The target is CD-NTase-associated protein 12/Pycsar effector protein TIR domain-containing protein, from Neisseria.

Target sequence: MGLDIFEEINNAILDLQSSELQTFEWSLKRLNELLNDEVLKVHNDELTENLNLEKLLEDSSNTGGSFVGSSKLLLPTDMKERLGYIILLVNWLSNDTNEVLDFCHHYFYSGNKIIAGIHSFNRQVLIPFARDYKNYITRKGANMEVKSSSIVSNNVFIVHGRDDLLKVEVARLIEKLGLSAIILHEQPNSGKTIIEKIEEYTNVGFGIVLYTPCDIGGQKLSNLDTDLKPRARQNVVFEHGYLIGKLGRNKVCALVKEEVEFPSDISGVVYQKVDDAGGWKLKLAIELKQAGYSIDLNILC

Starting minibinder sequence: DRGFFAELLEFLREFENGSLDEFERQLELFVDRQERRYERRLRRRGFSEREIRREMDEFRDFLRFAFEDVLEYWIDRQRRR

The predicted pose of the binder on its target:
Amino acid sequence: MGLDIFEEINNAILDLQSSELQTFEWSLKRLNELLNDEVLKVHNDELTENLNLEKLLEDSSNTGGSFVGSSKLLLPTDMKERLGYIILLVNWLSNDTNEVLDFCHHYFYSGNKIIAGIHSFNRQVLIPFARDYKNYITRKGANMEVKSSSIVSNNVFIVHGRDDLLKVEVARLIEKLGLSAIILHEQPNSGKTIIEKIEEYTNVGFGIVLYTPCDIGGQKLSNLDTDLKPRARQNVVFEHGYLIGKLGRNKVCALVKEEVEFPSDISGVVYQKVDDAGGWKLKLAIELKQAGYSIDLNILC
Amino acid sequence: DRGFFAELLEFLREFENGSLDEFERQLELFVDRQERRYERRLRRRGFSEREIRREMDEFRDFLRFAFEDVLEYWIDRQRRR
């Protein structure tokens, strides 16, 4: 049953496309059964909360009115809301199959065949849903593991520049503390940025940004070496801001190696200097504990 | 109240068994009732006589094709029994 639930959902939708008057009920009920699989329950509960299908149908019924002229089903353009309403529609239609032909004819009139409205509904709504739902759940599934647990996520992002030694030390510390380090790299030849990778992860509770002296910067008109200062790569600064927006300021910590120039807009952010004696390790562990992680600080003694 | 297709599905369940002649006669009666019901609904909604004539012509075209689809469905179901 659940080896690849999205492939099974897609197959049920394709079966509905080839259905006839004697078979459409079974195909639709099968689709609803798949959508009610326990593996999807947490996601579907979130997608459908605060939605009102009766209100949607009432509003849609006011958009037109002849047997041969289609009314407009007022599905929202917001992806989350749209997916939630389609889940509710499938559930309603699968449990009240006497309404299916009238609903599909009313909103998706396509011709003079009895089944035509169902095939039109399937083409316009359910086939795109199969793709969009899979994409949404795949990204949301990792994030929902964090949200559906009473425990803060054990996954910690590490965003870094060019200092391979520091990232390994940070990753080792994170794993020593019982957490899972996710080290994000730019792909030099395929087009996925660190931000695109961050968007793919849905189950992360904390971010660590490594500020190391990878570049030199100064005023554009200056020629004096003393006017140039070490700074992090521009991408790291931007990625730091993105993480603050995604996780919140209290879930992001910057580790700063040596004297590094900061953008003025990031003042007030938690940062720790990387000292040679390793004091930064205890300070980082304290930041994680304050962010809600269960940290045994004695491990660091 | 109930939509055309909901009543059609109920009709098909009610007349699942019987002779072809009996089914065809009952289907003609069903279609006649649906035609009259739709016309009354258009009048209650305030359609003009010209609008009603246009809507009823289109509905009758649909009913003609639906009659053929339903009859083929019923005959095919009898062969499988």

All structures here are predicted, and the binding outcomes are computed from them rather than measured.

## Variant 1: Y73I

Binder Y73, in helix 3, rests against target L21 and Q22. Bearing Y73I, the binder is predicted to bind about as strongly, so the starting sequence remains the working design. Isoleucine keeps only L21, which binder L9 now also reaches. The ring's contact with Q22 seems dispensable.

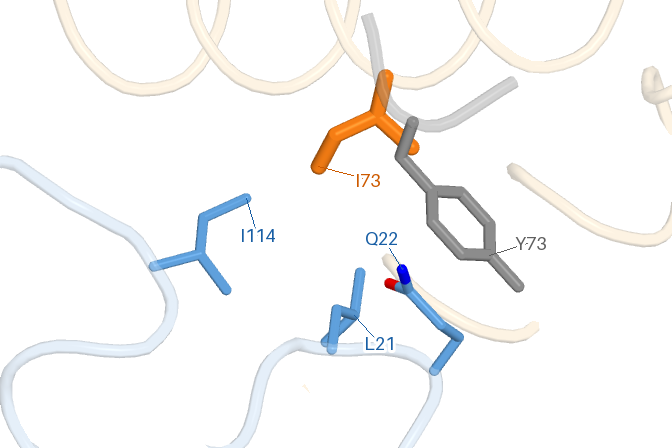
Y73I, old side chain gray and new orange, with target L21, Q22 and I114 in blue. These views use one predicted model apiece and draw its polar contacts as dashes; the text follows the consensus of the predictions, so the two can differ.

## Variant 2: A66I

Binder A66, in helix 3, touches target I114. Grafting A66I onto the working design greatly improves its predicted grip, and the substitution is kept. Isoleucine meets both K113 and I114, while binder F62 gains target V68 and N112. The larger hydrophobic side chain probably fills space that alanine leaves against this loop.

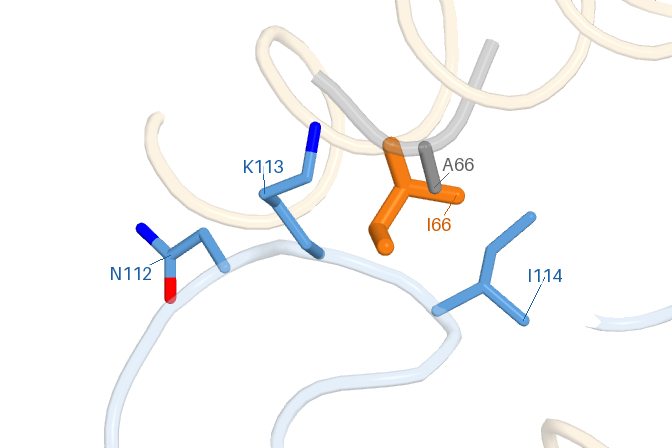
A66I with target N112, K113 and I114.

## Variant 3: R77E

Binder R77, late in helix 3, only grazes target Q22. Predicted affinity following R77E is higher, and the substitution joins the working design. Glutamate hydrogen-bonds to Q22, plausibly because its carboxylate is a good acceptor for the glutamine amide.

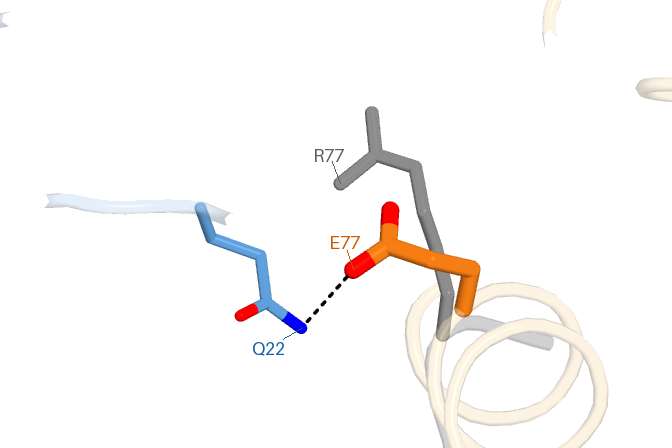
R77E with target Q22.

## Variant 4: L9I+D69E

Binder L9, in helix 1, touches target L101; D69, in helix 3, lies against target K113 and I114 and hydrogen-bonds to the I114 backbone. The computed effect of L9I+D69E is strongly unfavorable, and neither is kept. I9 meets target N98 instead, and E69 retains the aspartate's contacts. Binder R13 gains a hydrogen bond to N98, but binder L8, F62 and I66 each lose contact with part of the target's N112–I114 loop. The helices may sit differently, through either substitution.

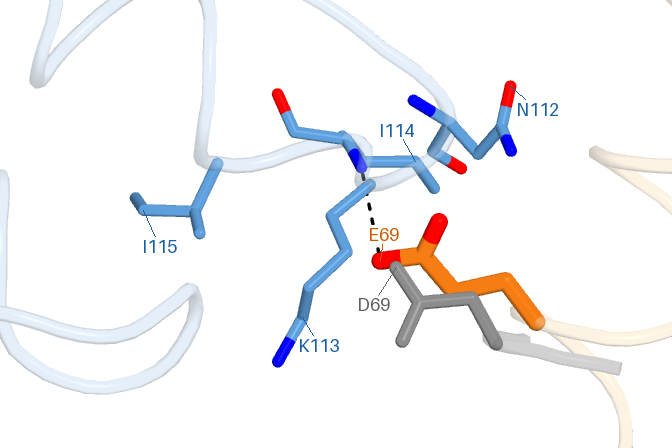
D69E with target N112, K113, I114 and I115.

## Variant 5: F5Y

Binder F5, in helix 1, nestles among target L101, D102, H105 and I114, its backbone hydrogen-bonded to D102. With F5Y, the binder is expected to bind less strongly, so phenylalanine stays. Tyrosine keeps those contacts, but binder L8, F62 and I66 lose target I114, N112 and K113, respectively. Accommodating the hydroxyl may nudge that loop away.

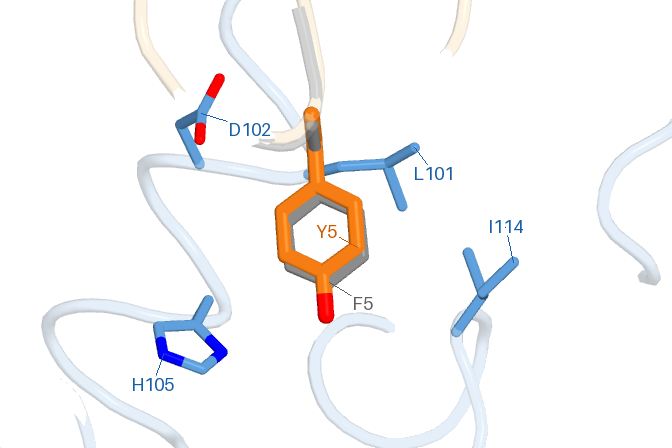
F5Y with target L101, D102, H105 and I114.

## Variant 6: F62V

Binder F62, in helix 3, spans target F67, V68, H105 and N112. Introducing F62V greatly loosens the modelled grip, and it is dropped. Valine keeps only F67 and picks up target Y109; binder R45 gains target G65, while binder L8, E58 and I66 lose contacts. Valine is probably too short to bridge these separate target segments.

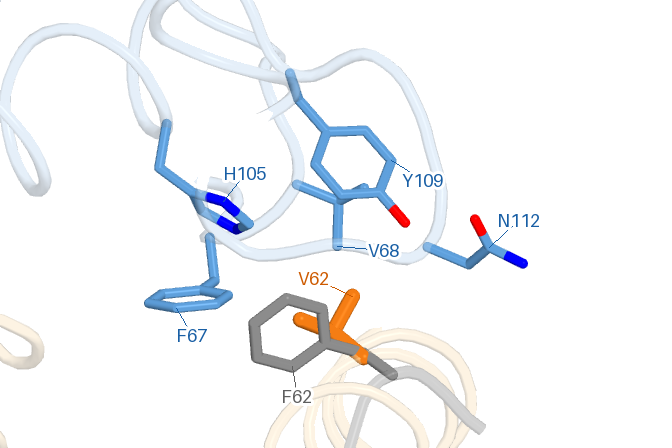
F62V with target F67, V68, H105, Y109 and N112.

## Variant 7: F4K+V70L

Binder F4, in helix 1, touches target F67 and hydrogen-bonds through its backbone to target D102; V70, in helix 3, touches target I114. Predicted affinity after F4K+V70L is far lower, and the pair is discarded. The variant cannot be placed reliably on the target. A charge beside F67 or crowding at I114 could each be responsible.

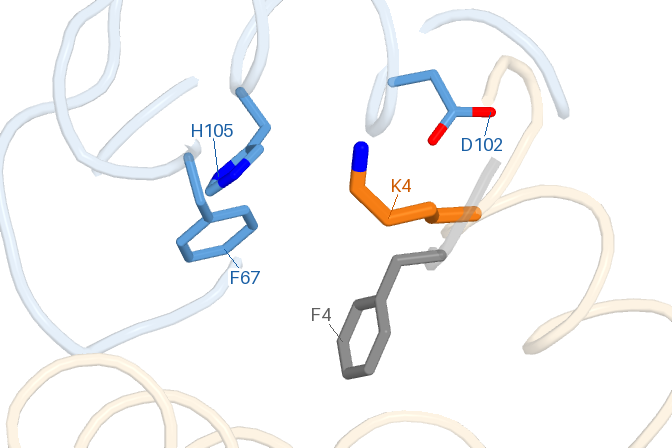
F4K with target F67, D102 and H105.

## Variant 8: D69L

Binder D69 sits against target K113 and I114, hydrogen-bonded to the latter's backbone. D69L is computed to be highly unfavorable for binding, so aspartate stays. No dependable bound arrangement emerges. Leucine's side chain cannot accept a hydrogen bond, which suggests that this polar link helps anchor the loop.

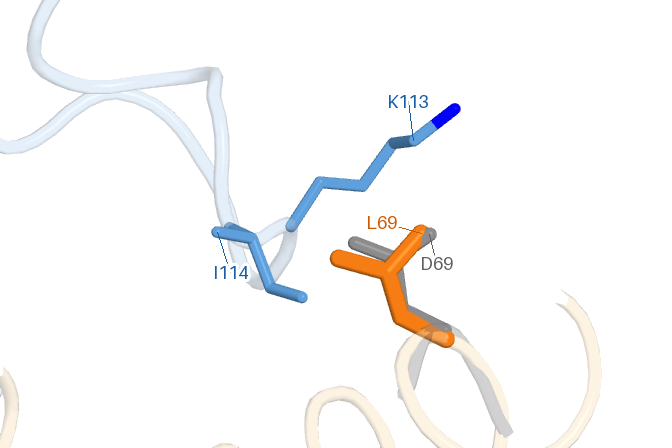
D69L laid onto the earlier design's pose, with target K113 and I114.

## Variant 9: E58T

Binder E58, in helix 3, leans on target V68. Carrying E58T, the binder has about the same predicted binding strength, and the working design stands. Threonine also touches V68, so this contact apparently needs no negative charge.

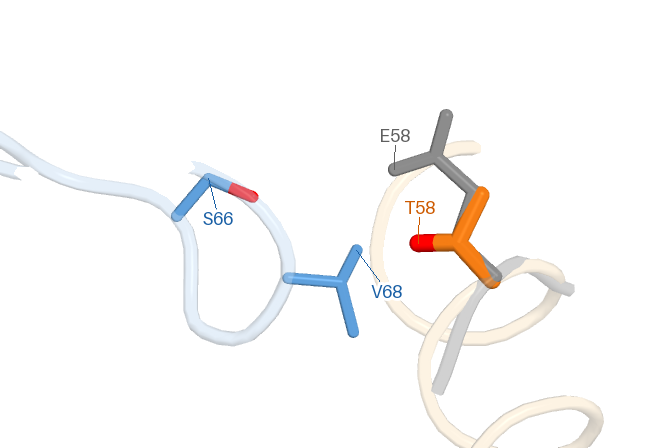
E58T with target S66 and V68.

## Variant 10: E55H+F65G

In binder helix 3, E55 touches target S66 and F65 touches target N112. Adding E55H+F65G improves the predicted grip, and both are carried forward. Histidine keeps S66, glycine scarcely reaches N112, and binder I66 gains a backbone-to-backbone hydrogen bond with N112. Removing the ring may let the main chains approach, though neither substitution is tested alone.

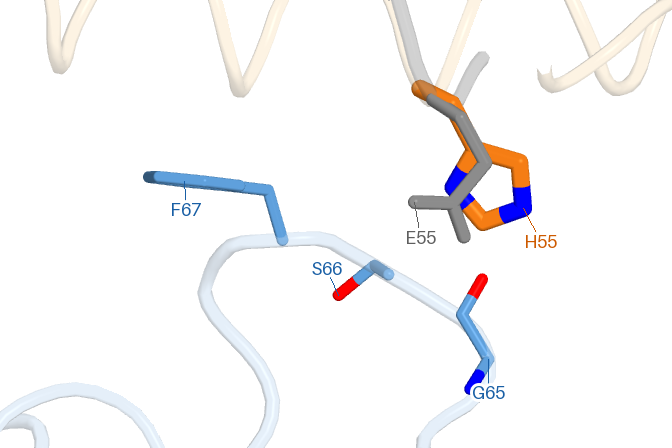
E55H with target G65, S66 and F67.

## Variant 11: F62H+E77M

Binder F62 contacts target F67, V68, H105 and N112, while binder E77 hydrogen-bonds to target Q22. Modelled affinity following F62H+E77M is much lower, and neither is kept. Histidine loses V68 but hydrogen-bonds to target H105, Y109 and N112; methionine finds no lasting partner. Binder D69 gains a salt bridge to target K113, as binder I66 and V70 lose loop contacts. The new polar links may not repay the lost packing and Q22 bond.

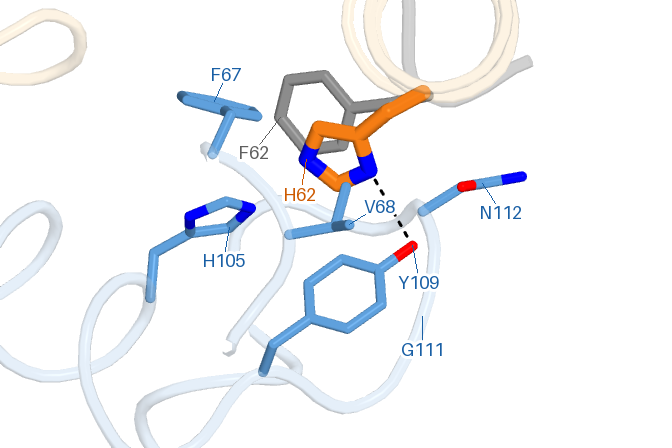
F62H with target F67, V68, H105, Y109 and N112.

## Variant 12: F4Y+E58A

Binder F4 and E58 rest against target F67 and V68, respectively. The predicted effect of F4Y+E58A is strongly unfavorable, and the pair is dropped. Tyrosine preserves the phenylalanine's contacts, while alanine hardly reaches V68. Binder H55 loses target S66, and binder I66 loses its hydrogen bond to target N112. The added hydroxyl, the shortened side chain or both may unsettle the fit.

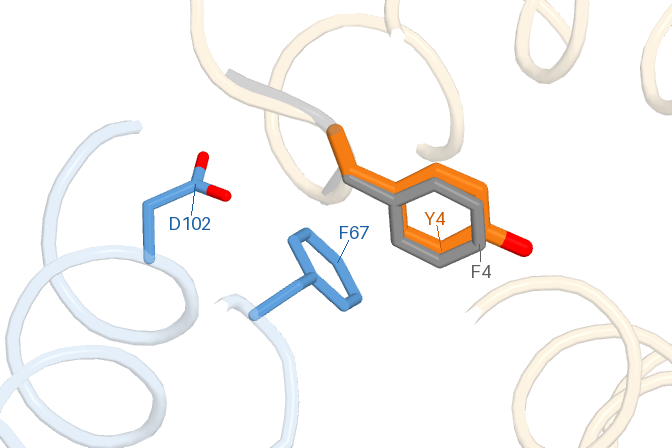
F4Y with target F67 and D102.

## Variant 13: F59A+D69E

In binder helix 3, F59 touches target F67 and D69 holds target K113 and I114. Bearing F59A+D69E, the binder is predicted to bind far less strongly, so neither is retained. Both positions keep their partners, and binder F62 and L63 gain target Y109 and F67, respectively, but binder H55 and V70 lose their contacts. Thinner cover over F67 could matter, as could the longer acid, which variant 4 shares.

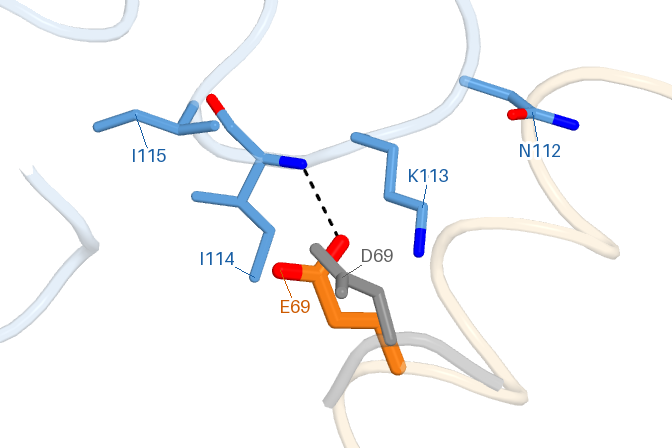
D69E with target N112, K113, I114 and I115.

## Variant 14: Y38A

Binder Y38, in helix 2, lies against target F67 and hydrogen-bonds to its backbone. Grafting Y38A onto the working design loosens its computed grip, so tyrosine stays. Alanine still touches F67, joined by binder L42, but the hydrogen bond disappears and binder F4 and F62 lose F67. Tyrosine probably positions that target ring among the binder's aromatics.

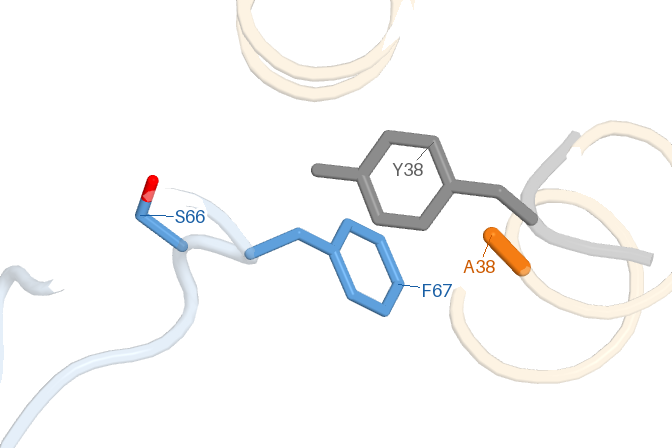
Y38A with target S66 and F67.

## Variant 15: I66V

Binder I66 contacts target K113 and I114 and shares a backbone hydrogen bond with target N112. Predicted affinity following I66V is far lower, and isoleucine is retained. Valine merely brushes N112. Like the original alanine, it appears too small to seat the loop firmly.

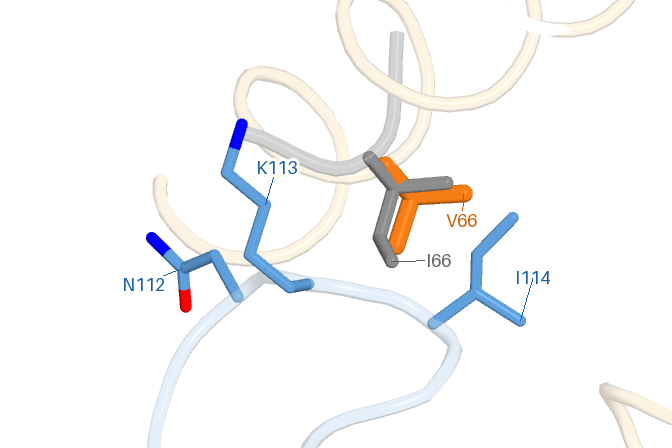
I66V with target N112, K113 and I114.

## Variant 16: R80K

Binder R80, at the end of helix 3, makes only glancing contact with target Q22. R80K is computed to be roughly neutral for binding and is not adopted. Lysine's contact is equally faint, suggesting that this position contributes little with either basic residue.

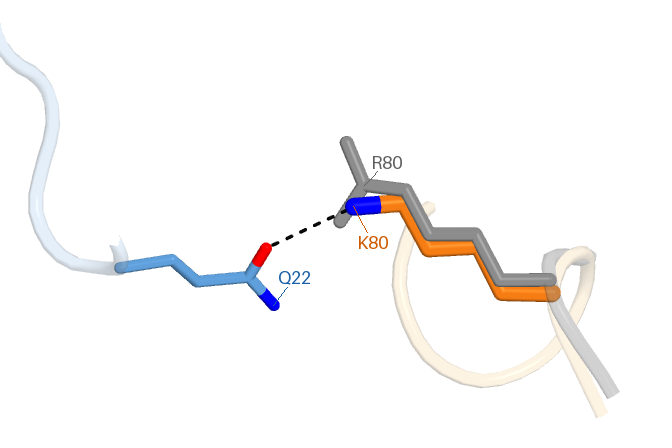
R80K with target Q22.

## Final design

The best design carries E55H+F65G+I66 and E77 in helix 3, the latter two from A66I and R77E. It is predicted to bind far more strongly than the start, with a confidently modelled interface.

Final sequence: DRGFFAELLEFLREFENGSLDEFERQLELFVDRQERRYERRLRRRGFSEREIRRHMDEFRDFLRGIFEDVLEYWIDEQRRR

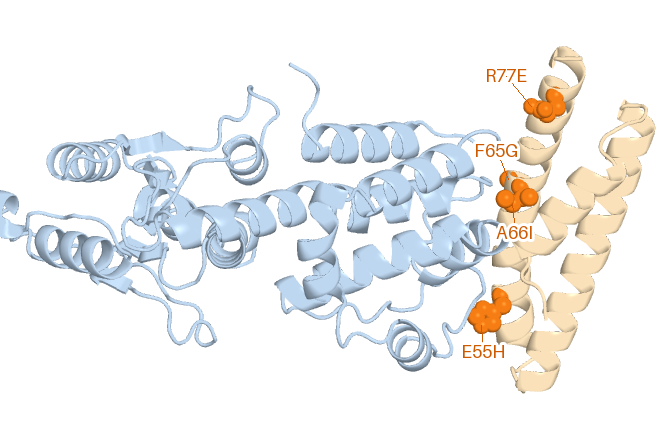
The final complex, target pale blue and binder pale orange, with side chains that differ from the start as orange spheres.

## What this target wants

Around target F67, the predictions favor aromatic binder residues: F4, F59 and F62, with Y38 adding a hydrogen bond to the target backbone. Binder F5 fits among target L101, H105 and I114, while the neighboring binder backbone hydrogen-bonds to target D102.

Along the target's N112–I114 loop, they favor isoleucine at binder position 66, aspartate at 69 to engage the backbone, and nonpolar V70 alongside. Glutamate at 77 suits target Q22. Binder H55 and G65 are supported only as a pair, and the evidence for F4, L9, F59 and V70 also comes from paired substitutions. E58T, Y73I and R80K are tolerated.

The predictions disfavor shrinking binder positions 38, 62 or 66, adding a hydroxyl at 5, or placing leucine at 69. Extra hydrogen bonds offer no assured gain when hydrophobic contact is lost with them.